The surface covered by this binder centred on an exposed strand of the target, with helices on either side, and continued along an acidic loop to a patch near the C-terminus. The target was an AAA family ATPase from Parasutterella, possibly a single domain of it.

Target sequence: MNIVVANTKGGTGKTTTAVQLALYLTGIGKKVLLVDADIQGSAFKALAERGKLEIEPIQPCAFLPDPVQLRTQIKAYQADYDHIIIDSGGRAGSHLVASILSSEVLLVPITPSAVDASALGDLKAIITDAREVFGAEFKALSFISMADVSGSDNFLTEKRIRRSGFLEFLDTSLGKRKAFRNATALGVGVYEMKNPDSKACNEIRRLAQAIFTSDEEKQNS

The starting design was a 65-residue minibinder: MYRRRRPDQHLYKLKVELTNPGKTGSIEYVSLASAENAIEKAKKFMKALIDQGESGTWTVTIEKI

Predicted structure:
């Protein structure tokens, strides 16, 4: 199953989510390719830092910011990996549609302060174009990124997402934690840090389980 | 806590670039496990662009880290 991590707004924890999910899945024995489709190359740079650490497991990462090539290349590599995780560019429109067309899941990290009617409207328009104009078949999943320590903004954001009608809300979140920022800068998973933040580790595990685990597998766990 | 990579395990970088007048296509990889894996990825990138009718000068760089 391939996923694209994207939002029409910047600063939503997109790169952290993509890197941490890829490293989590690799850490449990999956063959994973991380694709950095953002011209800033933040995920690619992070994984280059990992390479310097000389640690296992190895995490291959491609830098492919050109949307024209993205779909063709993902199709060419699809048989080699259990999962391809795409860190989408911050651009709207055709770039995001190209990433969606390469994936079975669109994963949308949403911060409590970033949710408003115009942001959801822009994202809905892109999802509609992908489905109706380009015939894309995918799940649109969302979760709260950089969740506040107090629950009030998180709860209001959840209600707004659920009322939107076009995003499935995952009842799990990534907190606003130094652990995610620090680990991602080194190209390591939060569980790979010397003194792991147990809350961050549980959050990424629960997010991965919500996306990649079937309902039958969850019941048997 | 990190697990150290075995001393005989090397990593590879790959860059594949198509250059022609007026445009360039490229892809880069880090942390590939072997030169053979890098060559396989280069072949797939090149084949995909050739099948789309692209032509020009190809540069393939494989670097052992």
């Amino acid at each position: 199953m391939n996923i694209v991590v994207a939002n029409t707004k910047g600063g939503t924890g997109k790169t952290t989510t993509a890197v941490q999910l890829a490293l989590y899945l690799t850490g449990i024995g999956k063959k994973v390719l991380l694709v950095d489709a953002d011209i800033q190359g933040s995920a690619f740079k992070a994984l280059a830092e990992r390479g310097k650490l000389e640690i296992e497991p190895i995490q291959p990462c491609a830098f492919l910011p050109d949307p024209v090539q993205l779909r063709t290349q993902i199709k060419a590599y699809q048989a080699d990996y259990d999962h391809i995780i795409i860190d989408s560019g911050g651009r709207a429109g055709s770039h995001l549609v190209a990433s969606i067309l390469s994936s079975e899941v669109l994963l949308v990290p949403i911060t409590p302060s970033a949710v408003d009617a115009s942001a959801l409207g822009d994202l809905k328009a892109i999802i509609t174009d992908a489905r109706e104009v380009f015939g894309a078949e995918f799940k649109a999943l969302s979760f709260i990124s950089m969740a506040d320590v107090s629950g009030s903004d998180n709860f209001l954001t959840e209600k707004r997402i659920r009322r939107s009608g076009f995003l499935e809300f995952l009842d799990t979140s990534l907190g606003k934690r130094k652990a995610f920022r620090n680990a991602t800068a080194l190209g390591v998973g939060v569980y790979e840090m010397k003194n792991p933040d147990s809350k961050a580790c549980n959050e990424i595990r629960r997010l991965a389980q919500a996306i990649f685990t079937s309902d039958e597998e969850k019941q048997n766990s | 806590m990190y697990r150290r990579r075995r001393p005989d395990q090397h990593l590879y970088k790959l860059k594949v670039e198509l250059t022609n007048p007026g445009k360039t296509g490229s892809i880069e990889y880090v942390s590939l496990a072997s030169a053979e894996n890098a060559i396989e990825k280069a072949k797939k990138f090149m084949k995909a662009l050739i099948d789309q009718g692209e032509s020009g000068t190809w540069t393939v760089t494989i670097e052992k880290i």

The binder's second strand paired with the target's backbone at C61 and F63, its helix lay against target residues from Q69 to Y81, and its N-terminal loop ran past the target's E54 and E56 towards E192. Nothing was measured in a laboratory: the structures and the effect of every substitution were computed. Each trial made one substitution in the baseline, meaning the best design up to that point.

Trial 1 changed S to N at position 31, in the binder's second strand, where the serine only grazed the target's L47, G51, I58, Q59 and P60. The complex with the N31 variant was predicted to be far tighter than the starting one, and this variant became the baseline. The asparagine hydrogen bonded to the target's backbone at L47 and Q59 and rested against Q59. Its longer side chain, ending in an amide that can both donate and accept, probably bridged a gap that serine could not span.

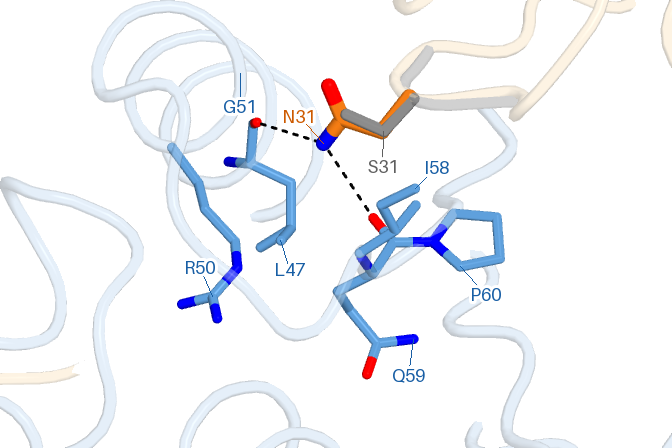
S to N at binder position 31, with the old side chain in gray, the new one in orange, and target residues L47, R50, G51, I58, Q59 and P60 in blue. Throughout, dashed lines are the polar contacts of just the one model drawn; the text goes by what most predictions agree on, which may be fewer bonds.

Trial 2 changed F to L at position 45, in the binder's helix, where the ring lay against the target's Q73. The predicted result was a loss of binding, so F45 stayed. Leucine still touched Q73, but contacts shifted elsewhere, with the binder's L49 leaving the target's Q69, for instance. A broad aromatic side chain may seat this helix better than a smaller, branched one.

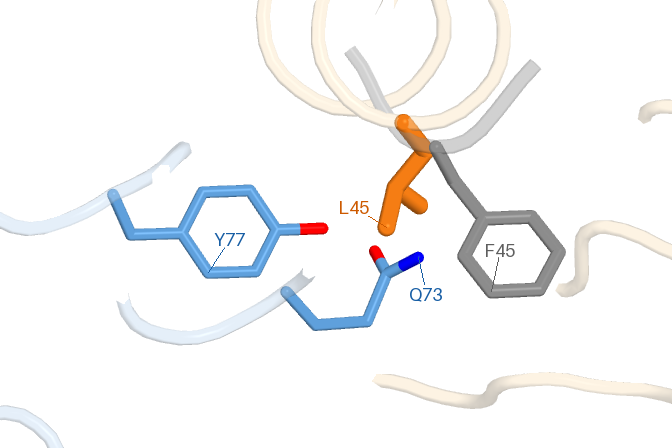
F to L at binder position 45, with target residues Q73 and Y77.

Trial 3 changed R to K at position 3, in the N-terminal loop. The arginine held the target's E56 through a main-chain hydrogen bond and a salt bridge. The binder bearing K3 was expected to stick about as well as the baseline, which was retained. The salt bridge disappeared while the main-chain bond survived, suggesting that the charge pair contributed little.

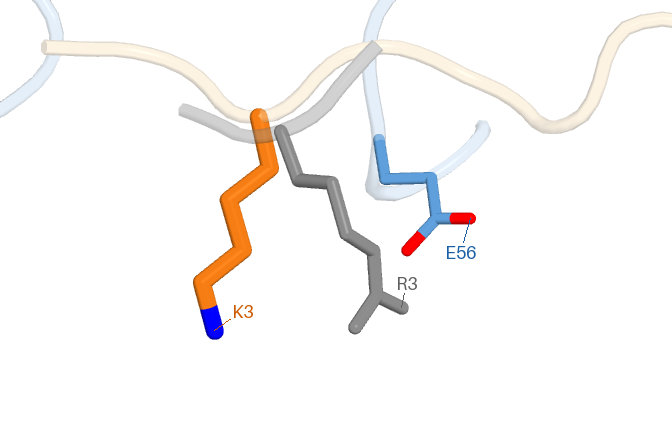
R to K at binder position 3, beside target residue E56.

Trial 4 changed R to S at position 3, replacing the same partner of the target's E56 with a small, neutral residue. The modelled complex was about as tight as the baseline's, and serine was not adopted. The main-chain bond to E56 again persisted without the salt bridge, and the binder's Y2 gained a backbone bond to the target's E192. Neither length nor charge seemed necessary at position 3.

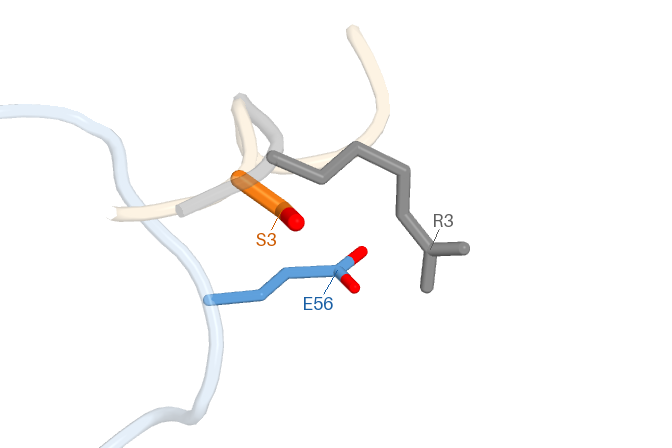
R to S at binder position 3, beside target residue E56.

Trial 5 changed E to K at position 28, in the second strand. The glutamate lay against the target's F44 and F63 and paired with the backbone of F63. The computed result was a large loss of binding, and the substitution was rejected. Lysine kept no stable contact with the target, and the binder's R3 and R5 lost their backbone bonds to the target's E56 and E54. Reversing the charge may have unsettled the strand pairing and the loop with it, although the glutamate had no salt bridge that would explain such sensitivity.

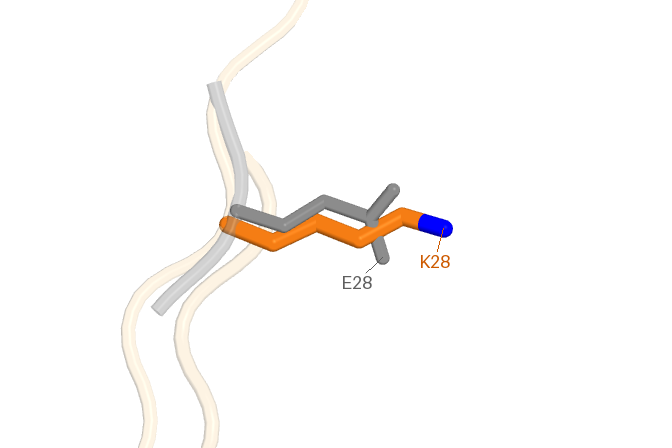
E to K at binder position 28, with the old binder superimposed on the new pose.

Trial 6 changed Q to M at position 52, a helix residue that in this baseline only brushed the target's Q69 and T72. The binder bearing M52 was predicted to stick less well than the baseline, so glutamine remained. Methionine reached the target's V68, while the binder's Y29 lost its hydrogen bond to the target's Y77. A polar residue may suit this edge of the interface better, but the contacts did not settle the cause.

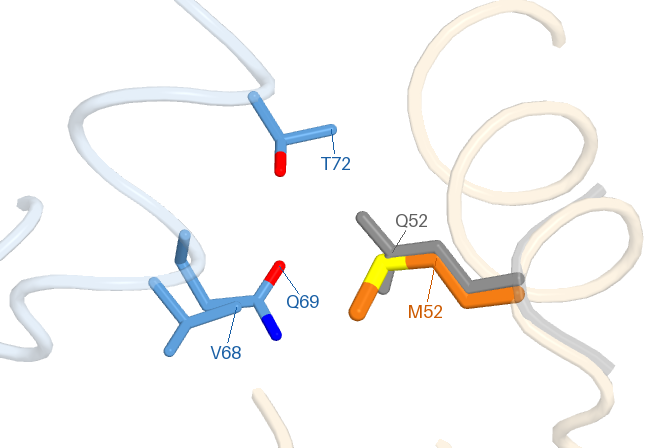
Q to M at binder position 52, with target residues V68, Q69 and T72.

Trial 7 changed Y to N at position 2, where the tyrosine leaned on the target's E192. The variant complex was computed to be about as tight as the baseline's, and Y2 was kept. Asparagine touched the target's I55 and E192 and hydrogen bonded to the E192 backbone. These contacts may simply have made up for the missing ring.

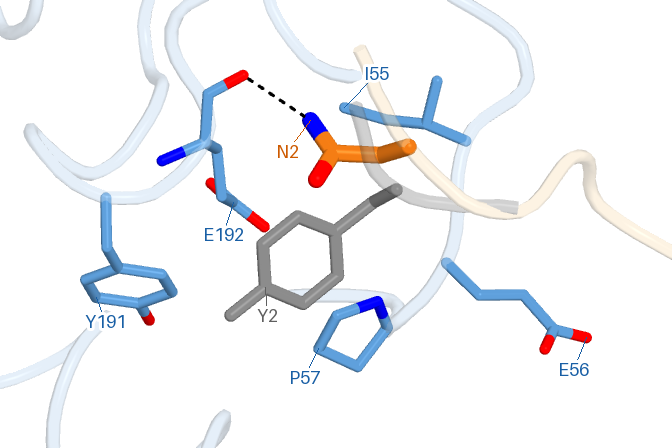
Y to N at binder position 2, with target residues I55, E56, P57, Y191 and E192.

Trial 8 changed Q to L at position 9, a loop residue resting on the target's I58. The prediction was essentially no change in binding, and the baseline stood. Leucine touched the target's E54 as well as I58, and the binder's R5 and R6 formed salt bridges with the target's E54 and E56. However, the binder's R3 and R5 gave up their backbone bonds to that loop, so gains and losses plausibly cancelled.

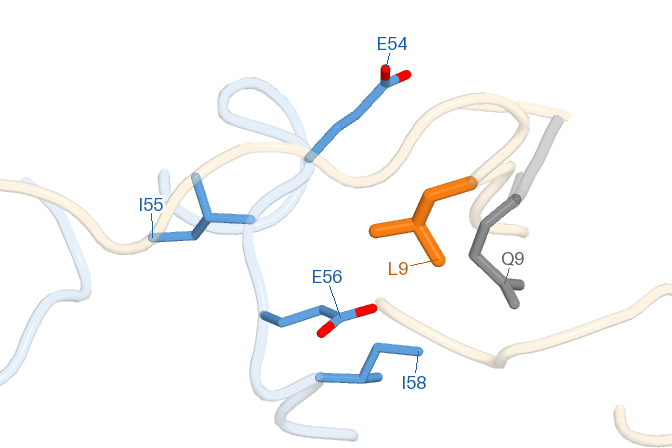
Q to L at binder position 9, with target residues E54, I55, E56 and I58.

Trial 9 changed Y to F at position 29, in the second strand. The tyrosine sat against the target's A62 and Y77 and hydrogen bonded to Y77. The binder bearing F29 was predicted to stick better than the baseline and replaced it, carrying N31 along. The ring still met A62 and Y77 and now reached the target's L33. In the binder's helix, the F45 backbone gained a hydrogen bond to Y77, and K41 gained a salt bridge with the target's D80. Removing the hydroxyl probably suited a largely hydrophobic recess and freed Y77 for another partner.

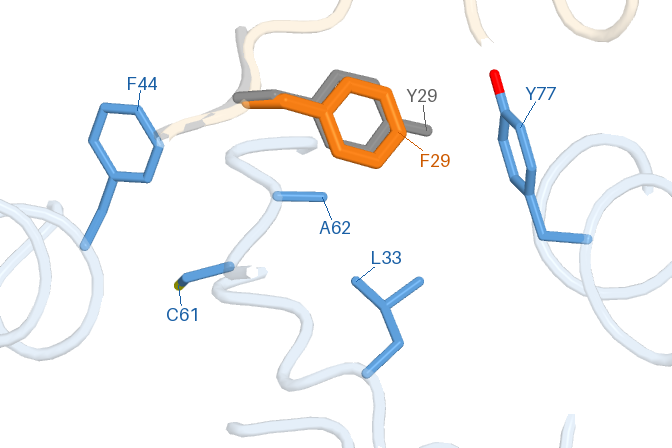
Y to F at binder position 29, with target residues L33, F44, C61, A62 and Y77.

Trial 10 changed F to Y at position 45, whose ring touched the target's Q73 and whose backbone now bonded to the target's Y77. The modelled complex was about as tight as the new baseline's, and F45 remained. Tyrosine preserved those interactions. Taken with the leucine result, this suggested that the aromatic ring mattered and an added hydroxyl did not.

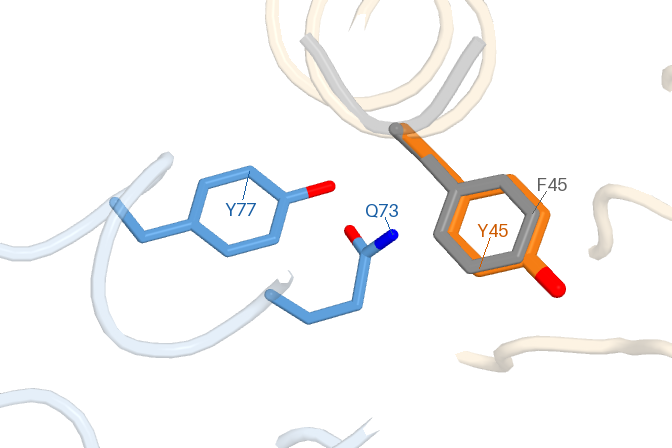
F to Y at binder position 45, with target residues Q73 and Y77.

Trial 11 changed E to D at position 28, shortening the side chain that lay across the target's F44 and F63. No real change in binding was predicted, so E28 stayed. Aspartate no longer rested against F63 but kept the backbone bond to it and the contact with F44. Unlike lysine, the shorter acid preserved the strand pairing, which was probably the more important feature.

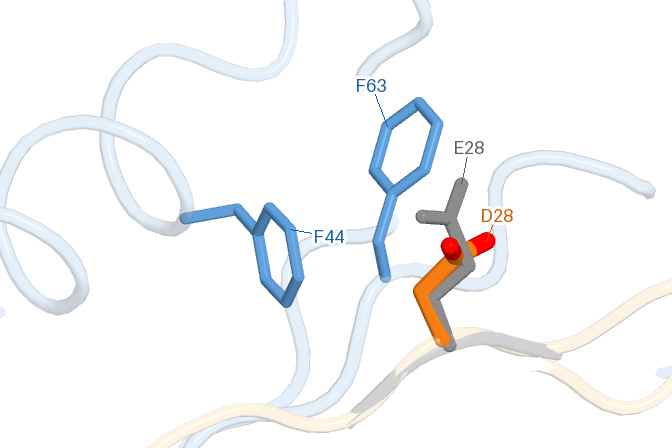
E to D at binder position 28, with target residues F44 and F63.

Trial 12 changed R to W at position 5. The arginine ran along the target's E54, I55 and E56, paired with the E54 backbone, and hydrogen bonded to the backbone of the target's G51. The binder bearing W5 was expected to stick about as well as the baseline and was not carried forward. Tryptophan touched only E54, and the contacts did not explain why so much could be shed at no apparent cost.

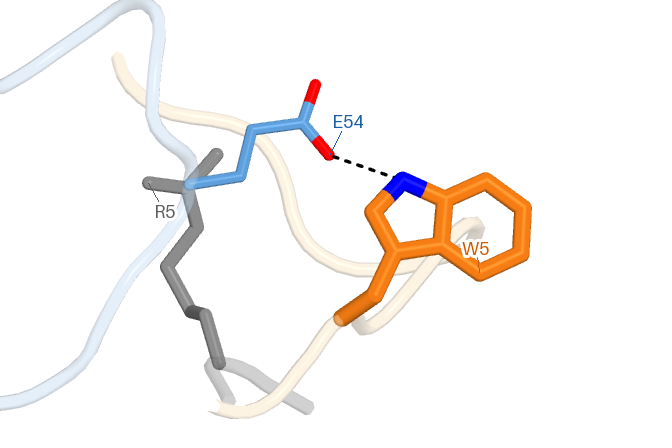
R to W at binder position 5, with target residue E54 and the old binder superimposed on the new pose.

Trial 13 changed M to K at position 1, where methionine made only glancing contact with the target's E192, M193 and K194. The predicted complex was about as tight as the baseline's, leaving M1 in place. Lysine made a main-chain bond to M193, and the binder's R4 found a salt bridge with the target's E54. Such contacts near a presumably mobile terminus may be worth little.

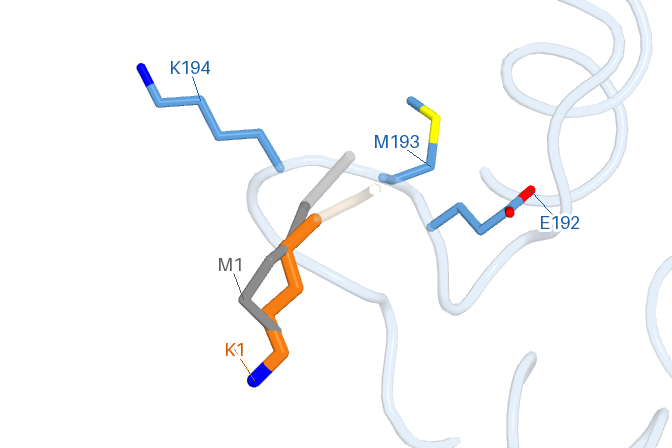
M to K at binder position 1, with target residues E192, M193 and K194.

Trial 14 changed R to L at position 5, again replacing the arginine that bonded to the target's G51 and lay along E54 to E56. The predicted result was an improvement in binding, and L5 joined F29 and N31 in the baseline. Leucine lost the G51 bond but kept the E54 backbone pairing and the contacts along that loop, and it also reached the target's I58. The binder's Q9 returned to I58, and its Y2 met the target's V188. A compact aliphatic side chain probably fitted against I55 and I58 better than either charged arginine or bulky tryptophan.

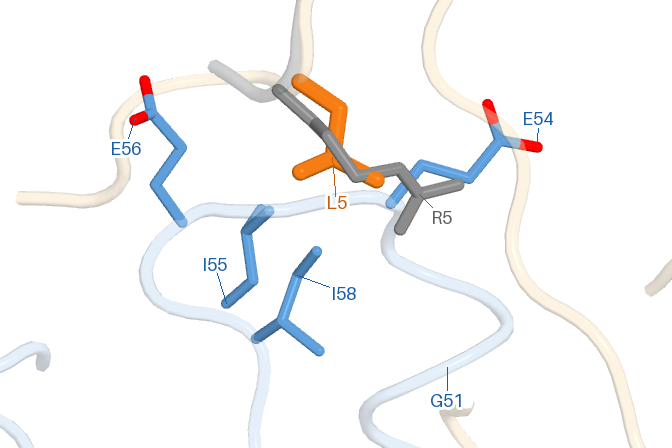
R to L at binder position 5, with target residues G51, E54, I55, E56 and I58.

Trial 15 changed R to Y at position 3, where the arginine now held the target's E56 through the backbone alone. The binder bearing Y3 was computed to stick about as well as the baseline, so R3 was kept. The backbone bond remained, while the binder's M1 gained one to the target's Y191 and its Y2 slipped off the target's V188. As with lysine and serine, the main chain appeared to do the work.

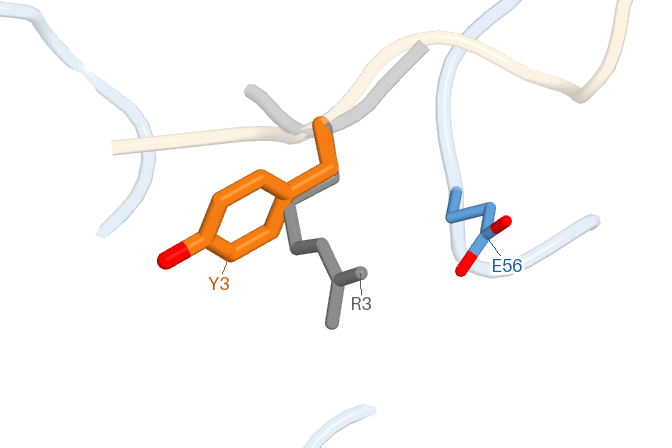
R to Y at binder position 3, beside target residue E56.

Trial 16 changed E to D at position 28 on the baseline containing L5, where the glutamate still touched the target's F44 and F63. The modelled complex was about as tight as the baseline's, and E28 again stayed. Aspartate kept the F44 contact and the F63 backbone bond without otherwise touching F63, supporting the idea that glutamate's extra length was dispensable.

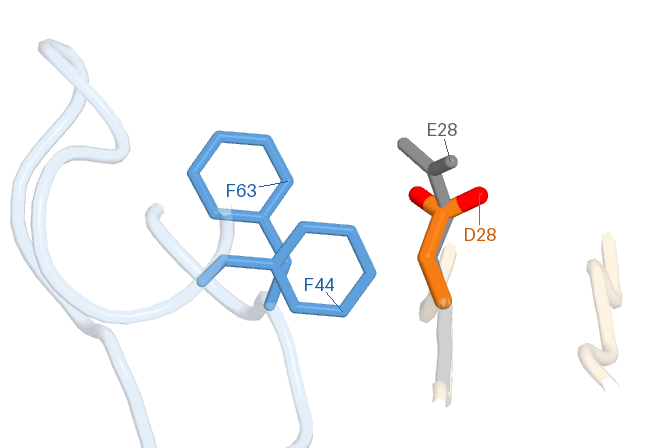
E to D at binder position 28, with target residues F44 and F63.

Trial 17 changed K to H at position 41, in the helix. The lysine lay against the target's Y77 and Y81, hydrogen bonded to Y81, formed a salt bridge with the target's D80, and bonded to Y77 through its own backbone. Predicted binding hardly changed, and K41 was retained. Histidine kept the hydrogen bonds and the contact with Y77, but lost the salt bridge and no longer lay against Y81. The charge pair, probably exposed to solvent, seemed to add little.

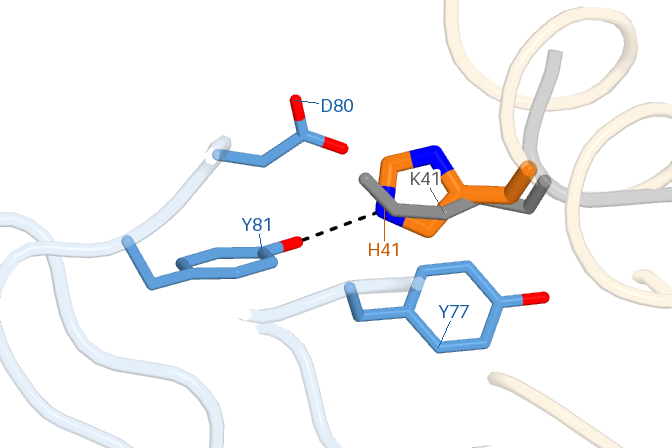
K to H at binder position 41, with target residues Y77, D80 and Y81.

Trial 18 changed K to N at position 41, putting a short amide where lysine had engaged the target's Y77, D80 and Y81. The binder bearing N41 was predicted to stick about as well as the baseline, which stood. Asparagine kept only the backbone bond and contact with Y77, and the binder's Q9 left the target's I58. The interactions with Y77, shared by every residue tried here, were probably the ones that counted.

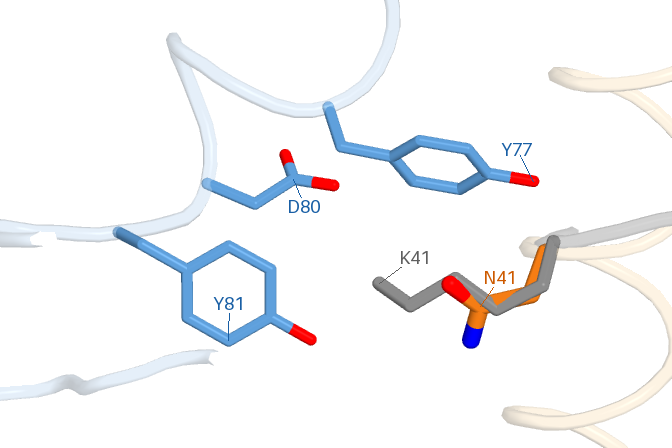
K to N at binder position 41, with target residues Y77, D80 and Y81.

The best design overall came from trial 14 and combined R to L at position 5, Y to F at position 29 and S to N at position 31. It was predicted to bind far better than the start, and its interface was modelled with confidence.

Final sequence: MYRRLRPDQHLYKLKVELTNPGKTGSIEFVNLASAENAIEKAKKFMKALIDQGESGTWTVTIEKI

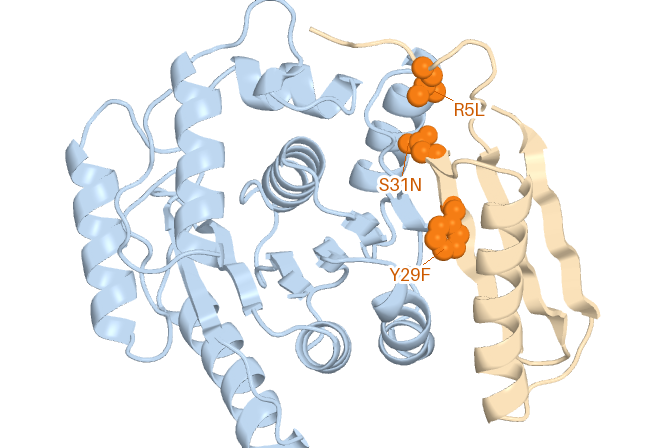
The whole final complex, with the target in pale blue, the binder in pale orange, and the side chains that differ from the start as orange spheres.

Against this target, the predictions favored a binder anchored by its second strand, paired with the target's backbone at C61 and F63. That strand did best with asparagine at 31 to reach the backbone of the target's L47 and Q59, phenylalanine at 29 against the target's L33, A62 and Y77, and an acid of either length at 28. The binder's V30, against the target's F44, L47 and A48, was never varied. On either side of the strand, the predictions favored leucine at binder position 5, beside the target's I55 and I58, and an aromatic ring at 45, over the target's Q73.

Binder positions 1, 2, 3, 9 and 41 tolerated every replacement tried, and salt bridges to the target's acidic residues brought no evident advantage. The substitutions to avoid, as modelled, were leucine at 45, methionine at 52 and, above all, lysine at 28.